# A nanobody against the methionine-bearing face of a Ruminococcus HPr protein

A methionine, flanked by leucines on a short helix, marks the site studied here on an HPr family phosphocarrier protein from Ruminococcus. The binder was a nanobody (VHH). All structures and binding outcomes below were computed, and none was measured.

Target sequence: MPRYSIGFHNTKEMLDFVNLANRFEGEIDLKSGVQVVDGKSLMGVLAIAERDRMEMTIYGEDSQALLGEMKNIADVKEIRF

Starting nanobody: QVQLQESGGGLVQAGGSLRLSCAASGYTSSIYALGWYRQAPGKEREFVAAINSGGRTSYADSVKGRFTISRDNAKNTVYLQMNSLKPEDTAVYYCAALTVTDGITLYWGQGTQVTVSS

This is the structural model for those sequences.
Amino acid sequence: MPRYSIGFHNTKEMLDFVNLANRFEGEIDLKSGVQVVDGKSLMGVLAIAERDRMEMTIYGEDSQALLGEMKNIADVKEIRF
Amino acid sequence: QVQLQESGGGLVQAGGSLRLSCAASGYTSSIYALGWYRQAPGKEREFVAAINSGGRTSYADSVKGRFTISRDNAKNTVYLQMNSLKPEDTAVYYCAALTVTDGITLYWGQGTQVTVSS
Repeated sequence: MPRYSIGFHNTKEMLDFVNLANRFEGEIDLKSGVQVVDGKSLMGVLAIAERDRMEMTIYGEDSQALLGEMKNIADVKEIRF
Repeated sequence: QVQLQESGGGLVQAGGSLRLSCAASGYTSSIYALGWYRQAPGKEREFVAAINSGGRTSYADSVKGRFTISRDNAKNTVYLQMNSLKPEDTAVYYCAALTVTDGITLYWGQGTQVTVSS
């Protein structure tokens, strides 16, 4: 099962990401260390999305279109084992 | 342009409950989201809960099922109901308001101490 890392270059990318996430029906979790926040909450994303990358988990139906749009907004990479 | 006043902090035993309030004033029509952060001694400030202008609530995993955020639109006030409190919830709790109209800006309250004894 693929996992993703995501990084933001600035707060505009964070806002664009959150707006995109809110159009998706499934849940999106962002994790940094032990902290997990709702990817649909800008306050949550701001709390953990400094200059470090986060692990992103997308729950629900196939999200390939969502991932394509995310890659246009932020630095998204698949985490490989 | 946005002022925040918290109240409701204090000392409570583990398993107990506490309700925080935060009244927003000033340029409140520009507020995208209201919420709570907390900071324990020697740790970085962390997100607790938020409610946006459309009513969507979000919580950090550490407080899900125990904390409930709500707002009173007529009073521009946000509340944090904290149930089943644990010693690790001990922190200064900060109300925050987020605006996005000219870039992302966070406004902060002065903070209110919550102490949970075992």

Residues are numbered sequentially along each chain, without an antibody numbering scheme. In the starting model, nanobody residues A33, Y37, F47, A50 and L98 surrounded the target's M43. CDR3 reached the target's L15, L42 and L46, while CDR2 met its charged E27, D38 and K40. Every substitution was made in the nanobody, and each mutant was built on and compared with the incumbent, the best design up to that point.

## The helix bearing L42, M43 and L46

The first mutant combined Y32F, L98V, T105R and L106F, and did essentially nothing to predicted binding. In CDR1, F32 lay against the target's L42 as the tyrosine had. In CDR3, the shorter V98 kept target residues L42 and M43 but lost L46, which F106 now met more fully than the leucine before it. Position 105 made no lasting contact in either form. One hydrophobic contact may have offset another, and the starting design remained the incumbent.

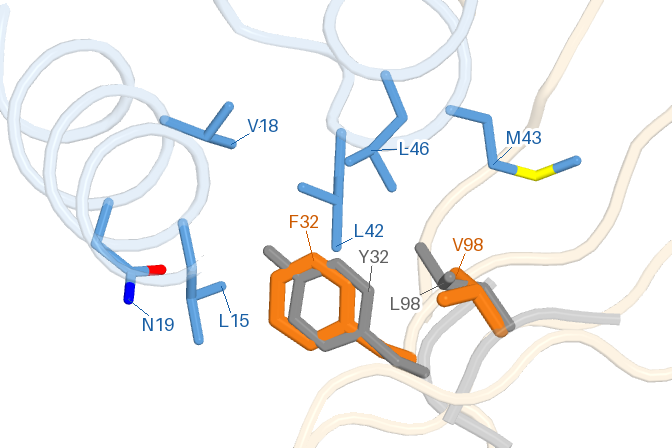
L98V and Y32F beside target residues L15, V18, N19, L42, M43 and L46, with old side chains in gray, new ones in orange and target residues in blue. In every panel, a dashed line is a polar contact in that particular model; only those that persist from model to model count as bonds in the text.

For A96P, predicted affinity was flat. The proline, in CDR3, rested against the target's M43, which the alanine had only grazed, but nanobody A33 lost its own contact with that methionine. This apparently even exchange was not retained.

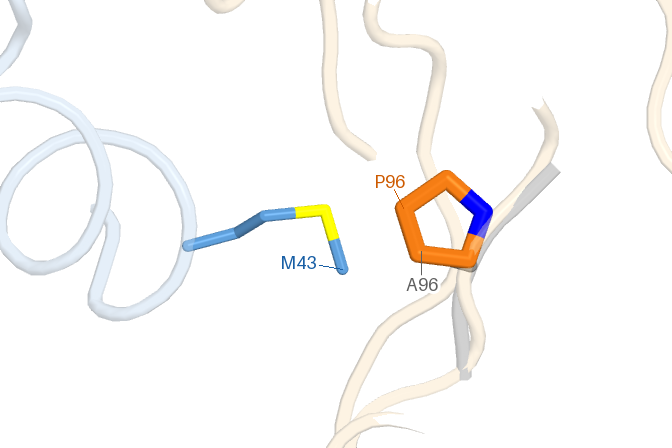
A96P beside the target's M43.

The A33E mutant was predicted to be a stronger binder than the incumbent. The CDR1 alanine had touched only the target's M43. The glutamate kept that contact, reached the target's S41, and hydrogen-bonded both to that serine and to the backbone of L42 and M43. Backbone amides at the start of a helix lack partners within it, so a carboxylate plausibly served as a cap. Nanobody Y32 also gained a contact with the target's L15 and a hydrogen bond to its N19, while nanobody A96 settled against M43. This mutant became the incumbent.

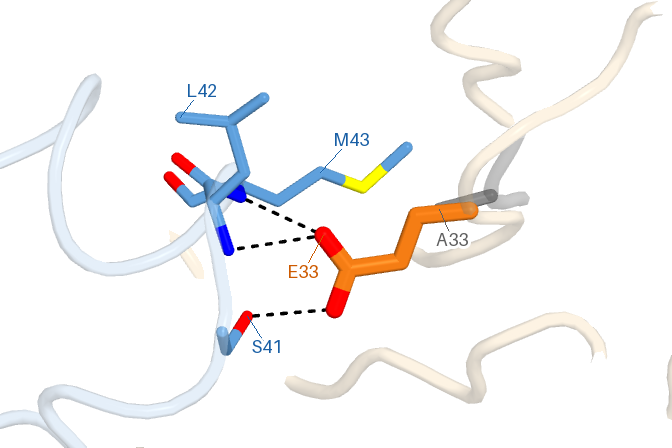
A33E beside target residues S41, L42 and M43.

With A50L and L98V, the modelled grip on the target neither tightened nor loosened. The CDR2 leucine only brushed the target's S41 and M43, although the smaller alanine had sat against M43, and V98 again fell short of the target's L46. In the nanobody framework, Y37 lost its hydrogen bond to the M43 backbone, and F47 lost the target's M43 and G44. New contacts from nanobody Y32 to target V18 and from nanobody L106 to M43 may have compensated. Neither substitution was kept.

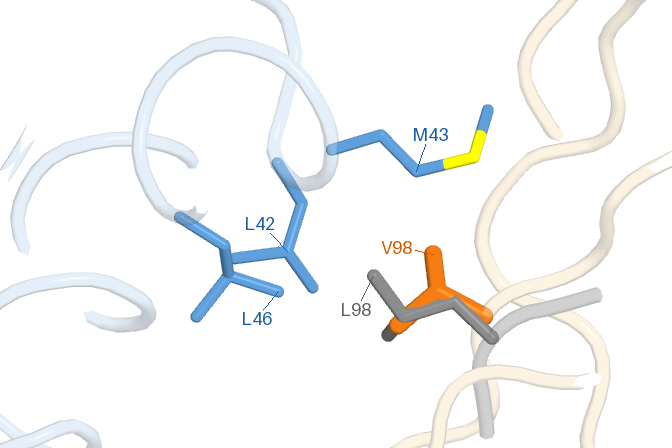
L98V beside target residues L42, M43 and L46.

## CDR1 and the wider hydrophobic patch

After S29L, the predicted complex held much as before. Neither serine nor leucine at this CDR1 position made a sustained contact with the target, which probably explains the indifference. The incumbent was unchanged.

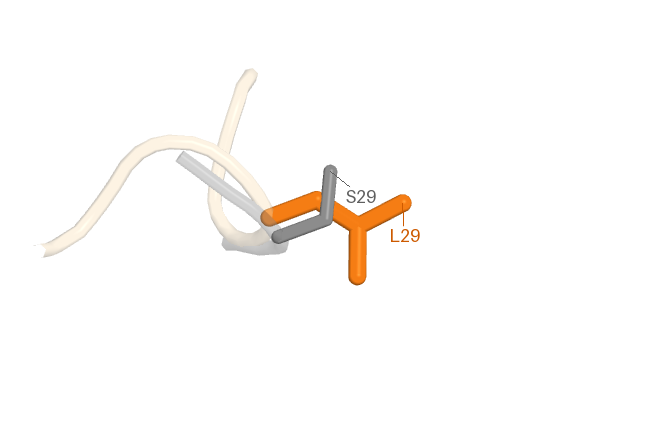
S29L, with no target residue near enough to be drawn.

The effect of E33T, S58Y, L98I and L106Y together was to reduce predicted binding sharply. The mutant could not be placed reliably on the target, so its contacts are unknown. Threonine is probably too short to reproduce the hydrogen bonds of E33, and tyrosine replaced a serine bonded to the target's D38. The changes at 98 and 106, beside the target's M43, could also have contributed. The set was discarded.

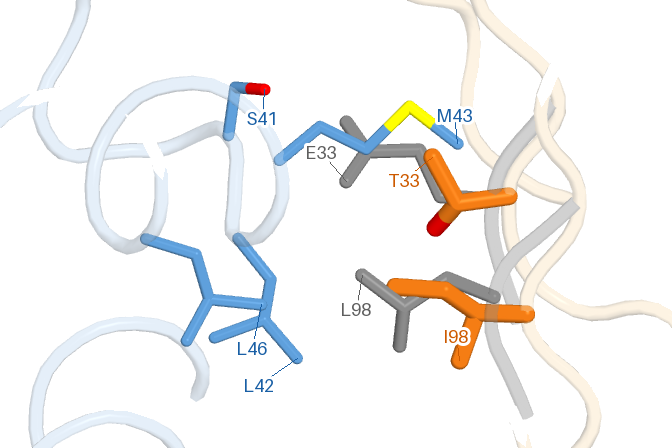
E33T and L98I, laid onto the earlier design's pose, beside target residues S41, L42, M43 and L46.

For the mutant carrying S58F, A96L, L98Y and V100Y, predicted affinity went down. F58 spread across the target's D38, K40 and S41 but could not make the serine's hydrogen bond to D38. L96 barely reached the target's M43, whereas Y98 and Y100 kept the partners of the residues they replaced. Nanobody E33 gained a contact with target L42, and nanobody D61 lost one with target V36. The added bulk seemed to bring little, although no single substitution could be blamed, and none was retained.

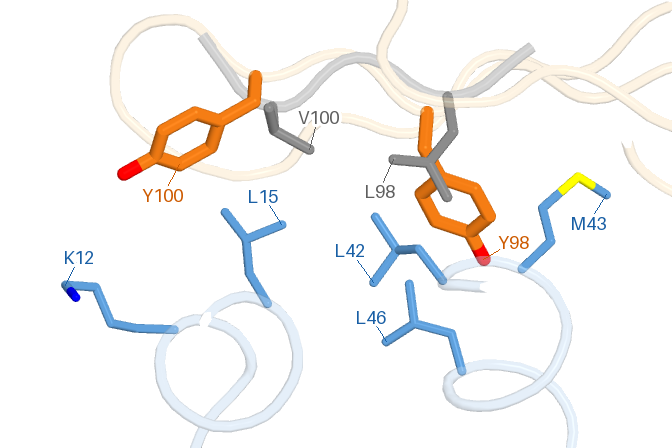
L98Y and V100Y beside target residues K12, L15, L42, M43 and L46.

The L98R mutant was predicted to be a far weaker binder than the incumbent. Leucine had lain against the target's L42, M43 and L46, and arginine kept only L42. Nanobody Y32 also lost its contacts with target residues L15 and L42 and its hydrogen bond to N19. A charged group is costly to bury among hydrophobic side chains, and it probably disturbed the fit of CDR1 as well. L98 was kept.

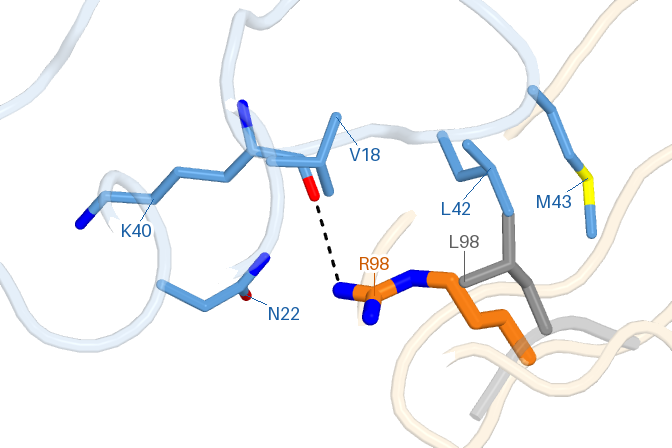
L98R, with the old binder laid onto the new pose, beside target residues V18, N22, K40, L42 and M43.

## CDR2 and the region around D38 and S41

With S58R and V100I, the predicted grip loosened greatly. R58 formed a salt bridge with the target's D38 in place of the serine's hydrogen bond, but it also lay near the like-charged K40 of the target. Nanobody R56 lost its own bridge to D38, gaining a hydrogen bond to target N22, and contacts from nanobody E33 to target S41 and from nanobody A96 to target M43 disappeared. I100 met the target's L15 just as valine had. Crowded positive charge is a plausible cause, though S58R was not tested alone. The pair was dropped.

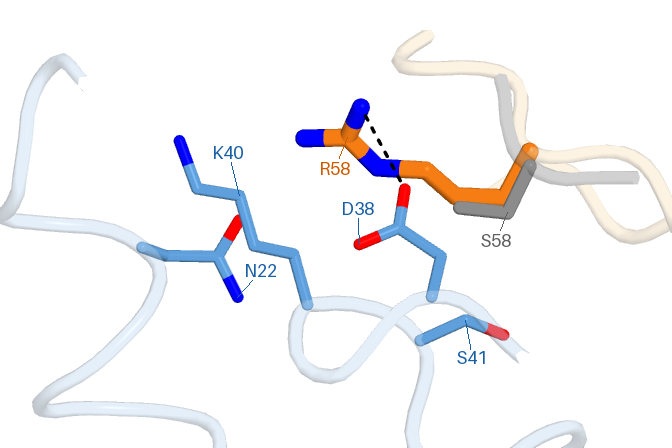
S58R beside target residues N22, D38, K40 and S41.

Owing to A50G and A97I, the modelled complex strengthened. The glycine gave up the alanine's contact with the target's M43, and I97 in CDR3 had no stable contact where alanine had skimmed M43. Elsewhere, nanobody Y32 gained target V18, nanobody I104 exchanged target L42 for L15, and nanobody A96 lost M43. The direct contacts did not explain the gain, which may have come from a resettling of the loops. Both substitutions entered the new incumbent.

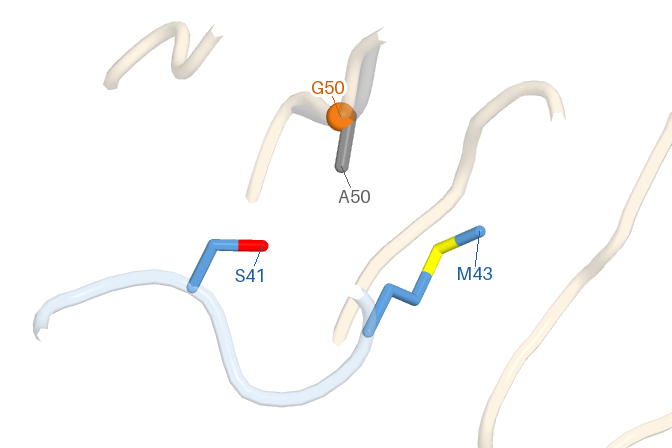
A50G beside target residues S41 and M43.

## The surface from L15 to L46

What Y32P did to predicted binding was to reduce it. The tyrosine had covered the target's L15, V18 and L42 and hydrogen-bonded to N19, and proline maintained none of this. Nanobody I104 regained L42, evidently without making up the loss. The reach of an aromatic ring therefore appeared valuable here, and Y32 stayed.

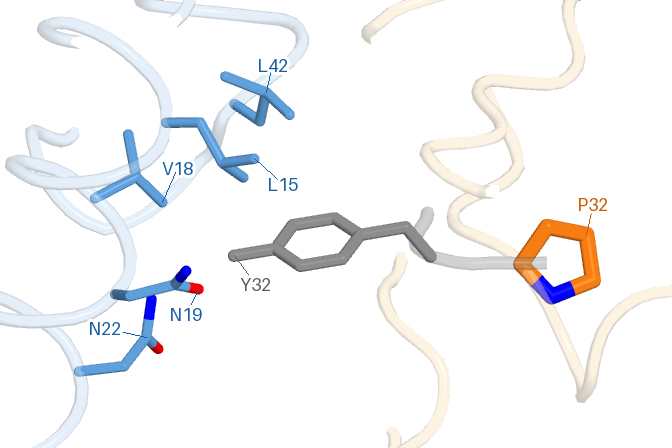
Y32P beside target residues L15, V18, N19, N22 and L42.

For S29L, T57Y, L98V and L106E combined, predicted affinity went up. L29 remained clear of the target, and Y57 in CDR2 only grazed its D38, as threonine had. V98 this time preserved the leucine's contacts with target residues L42, M43 and L46. E106 lay against L46, presumably through its aliphatic stem, where leucine had made no lasting contact. Nanobody R45 gained target A47, nanobody F47 gained target S41, and nanobody N52 hydrogen-bonded to target N22. The benefit could not be assigned to one substitution, and all four passed into the new incumbent.

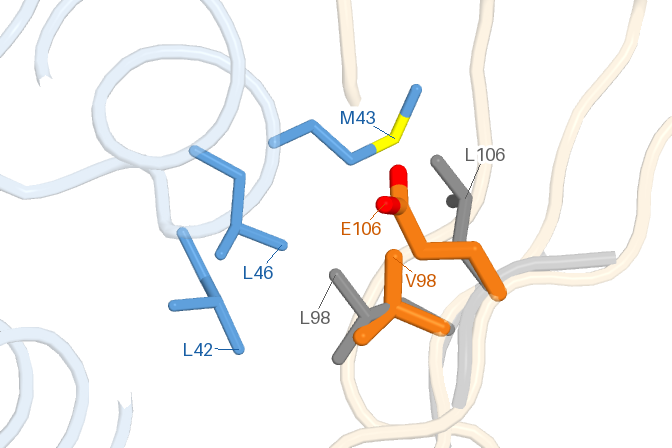
L98V and L106E beside target residues L42, M43 and L46.

The mutant with Y32H and E33M was predicted to bind far more weakly than the incumbent. H32 retained none of the tyrosine's contacts. M33 touched the target's L42 and M43 but lacked the glutamate's hydrogen bonds to their backbone and to S41, so hydrophobic contact seemed a poor replacement. The newly acquired contacts of nanobody R45, F47 and N52 also vanished. Neither substitution was carried forward.

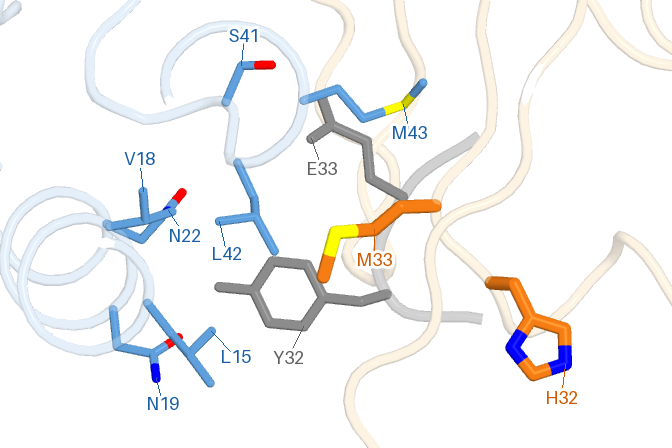
E33M and Y32H beside target residues L15, V18, N19, N22, S41, L42 and M43.

## CDR1 and the approach to M43

With Y32W and G35Y, the computed grip loosened drastically. No trustworthy binding pose emerged, leaving the cause uncertain. Tryptophan might have overfilled the tyrosine's site, or a ring at position 35, where glycine had just touched the target's M43, might have obstructed the methionine. The incumbent stood.

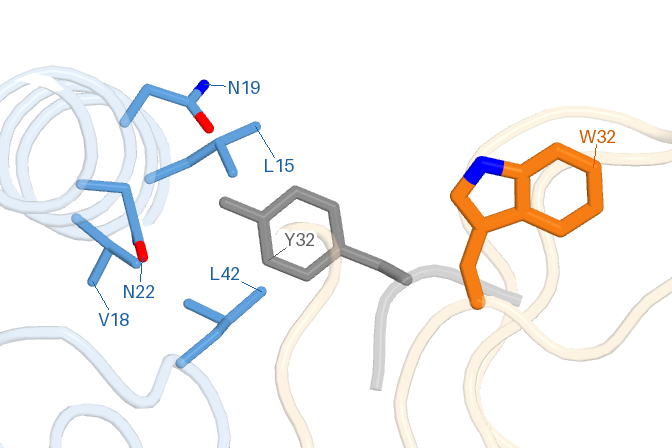
Y32W, laid onto the earlier design's pose, beside target residues L15, V18, N19, N22 and L42.

Owing to E33L and G35S, the predicted complex weakened severely. Again the model gave no dependable placement. A leucine side chain cannot hydrogen-bond to the target's S41 or the adjoining backbone, and serine added bulk near its M43. Either or both could have been responsible, and both were discarded.

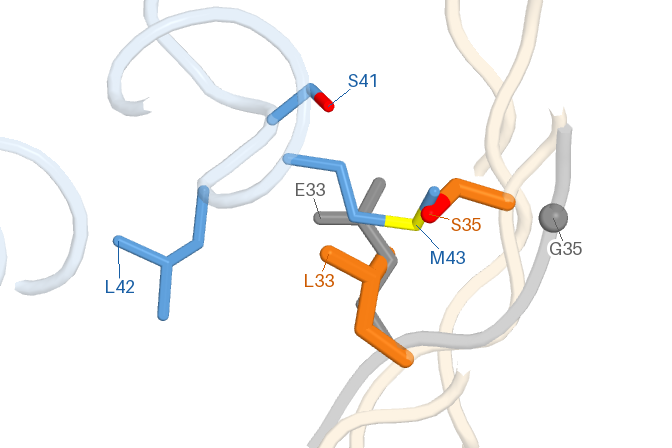
E33L and G35S, laid onto the earlier design's pose, beside target residues S41, L42 and M43.

The effect of T101V and E106L was to lower predicted binding. Position 101 in CDR3 had no persistent target contact before or after. Restoring leucine at 106 removed that position's contact with the target's L46, while nanobody V98 also lost L46 and nanobody R45 lost target A47. This suggested a role for E106, although T101V could have acted through loop shape. The incumbent was retained.

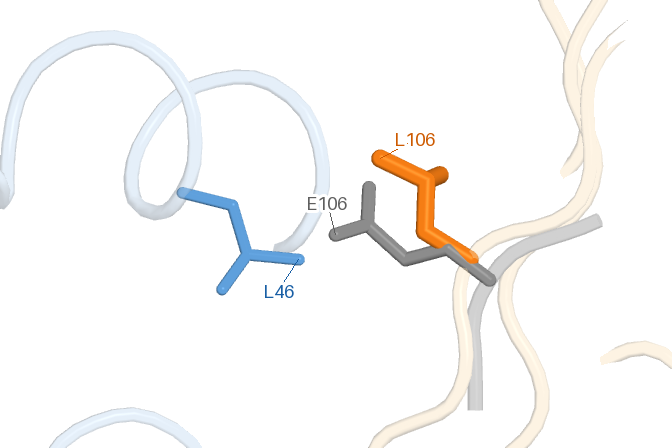
E106L beside the target's L46.

## The interface as a whole

The best design carried S29L, A33E, A50G, T57Y, A97I, L98V and L106E. It was predicted to bind far better than the starting nanobody, and its interface was modelled with confidence.

Final nanobody: QVQLQESGGGLVQAGGSLRLSCAASGYTLSIYELGWYRQAPGKEREFVAGINSGGRYSYADSVKGRFTISRDNAKNTVYLQMNSLKPEDTAVYYCAIVTVTDGITEYWGQGTQVTVSS

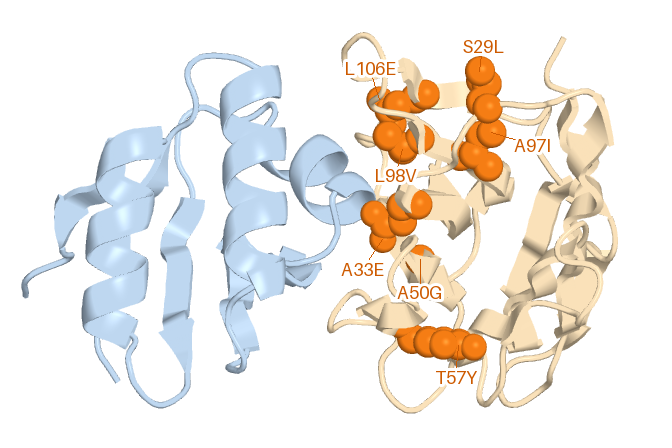
The whole final complex, with the target in pale blue, the nanobody in pale orange and side chains that differ from the start as orange spheres.

The predictions favored a glutamate at nanobody position 33, hydrogen-bonded to the target's S41 and the backbone of L42 and M43. This was the only substitution that improved predicted binding on its own, and every mutant that replaced it fared far worse, though always alongside other changes. Position 32 suited a tyrosine spanning the target's L15, V18 and L42 and bonding to N19. Phenylalanine was tolerated in an early mutant, before that bond had formed, whereas proline was unfavorable.

The target's L42, M43 and L46 favored a modest aliphatic residue, leucine or valine, at nanobody position 98, and disfavored arginine there. Nanobody V100 and I104 extended the hydrophobic cover to the target's L15, and framework residues Y37 and F47 enclosed M43. Less certain preferences were glutamate at 106, glycine at 35, and the pairing of G50 with I97.

At the polar rim, the favored design kept nanobody R56 bridged to target E27 and D38, with a small hydrogen-bonding serine at 58. Framework E44 and R45 formed salt bridges with the target's R51 and E50, respectively. Overall, the predictions argued against burying charge in the hydrophobic patch, trading the hydrogen bonds of E33 for hydrophobic contact, or placing a bulky or positive side chain at position 58, beside the target's K40.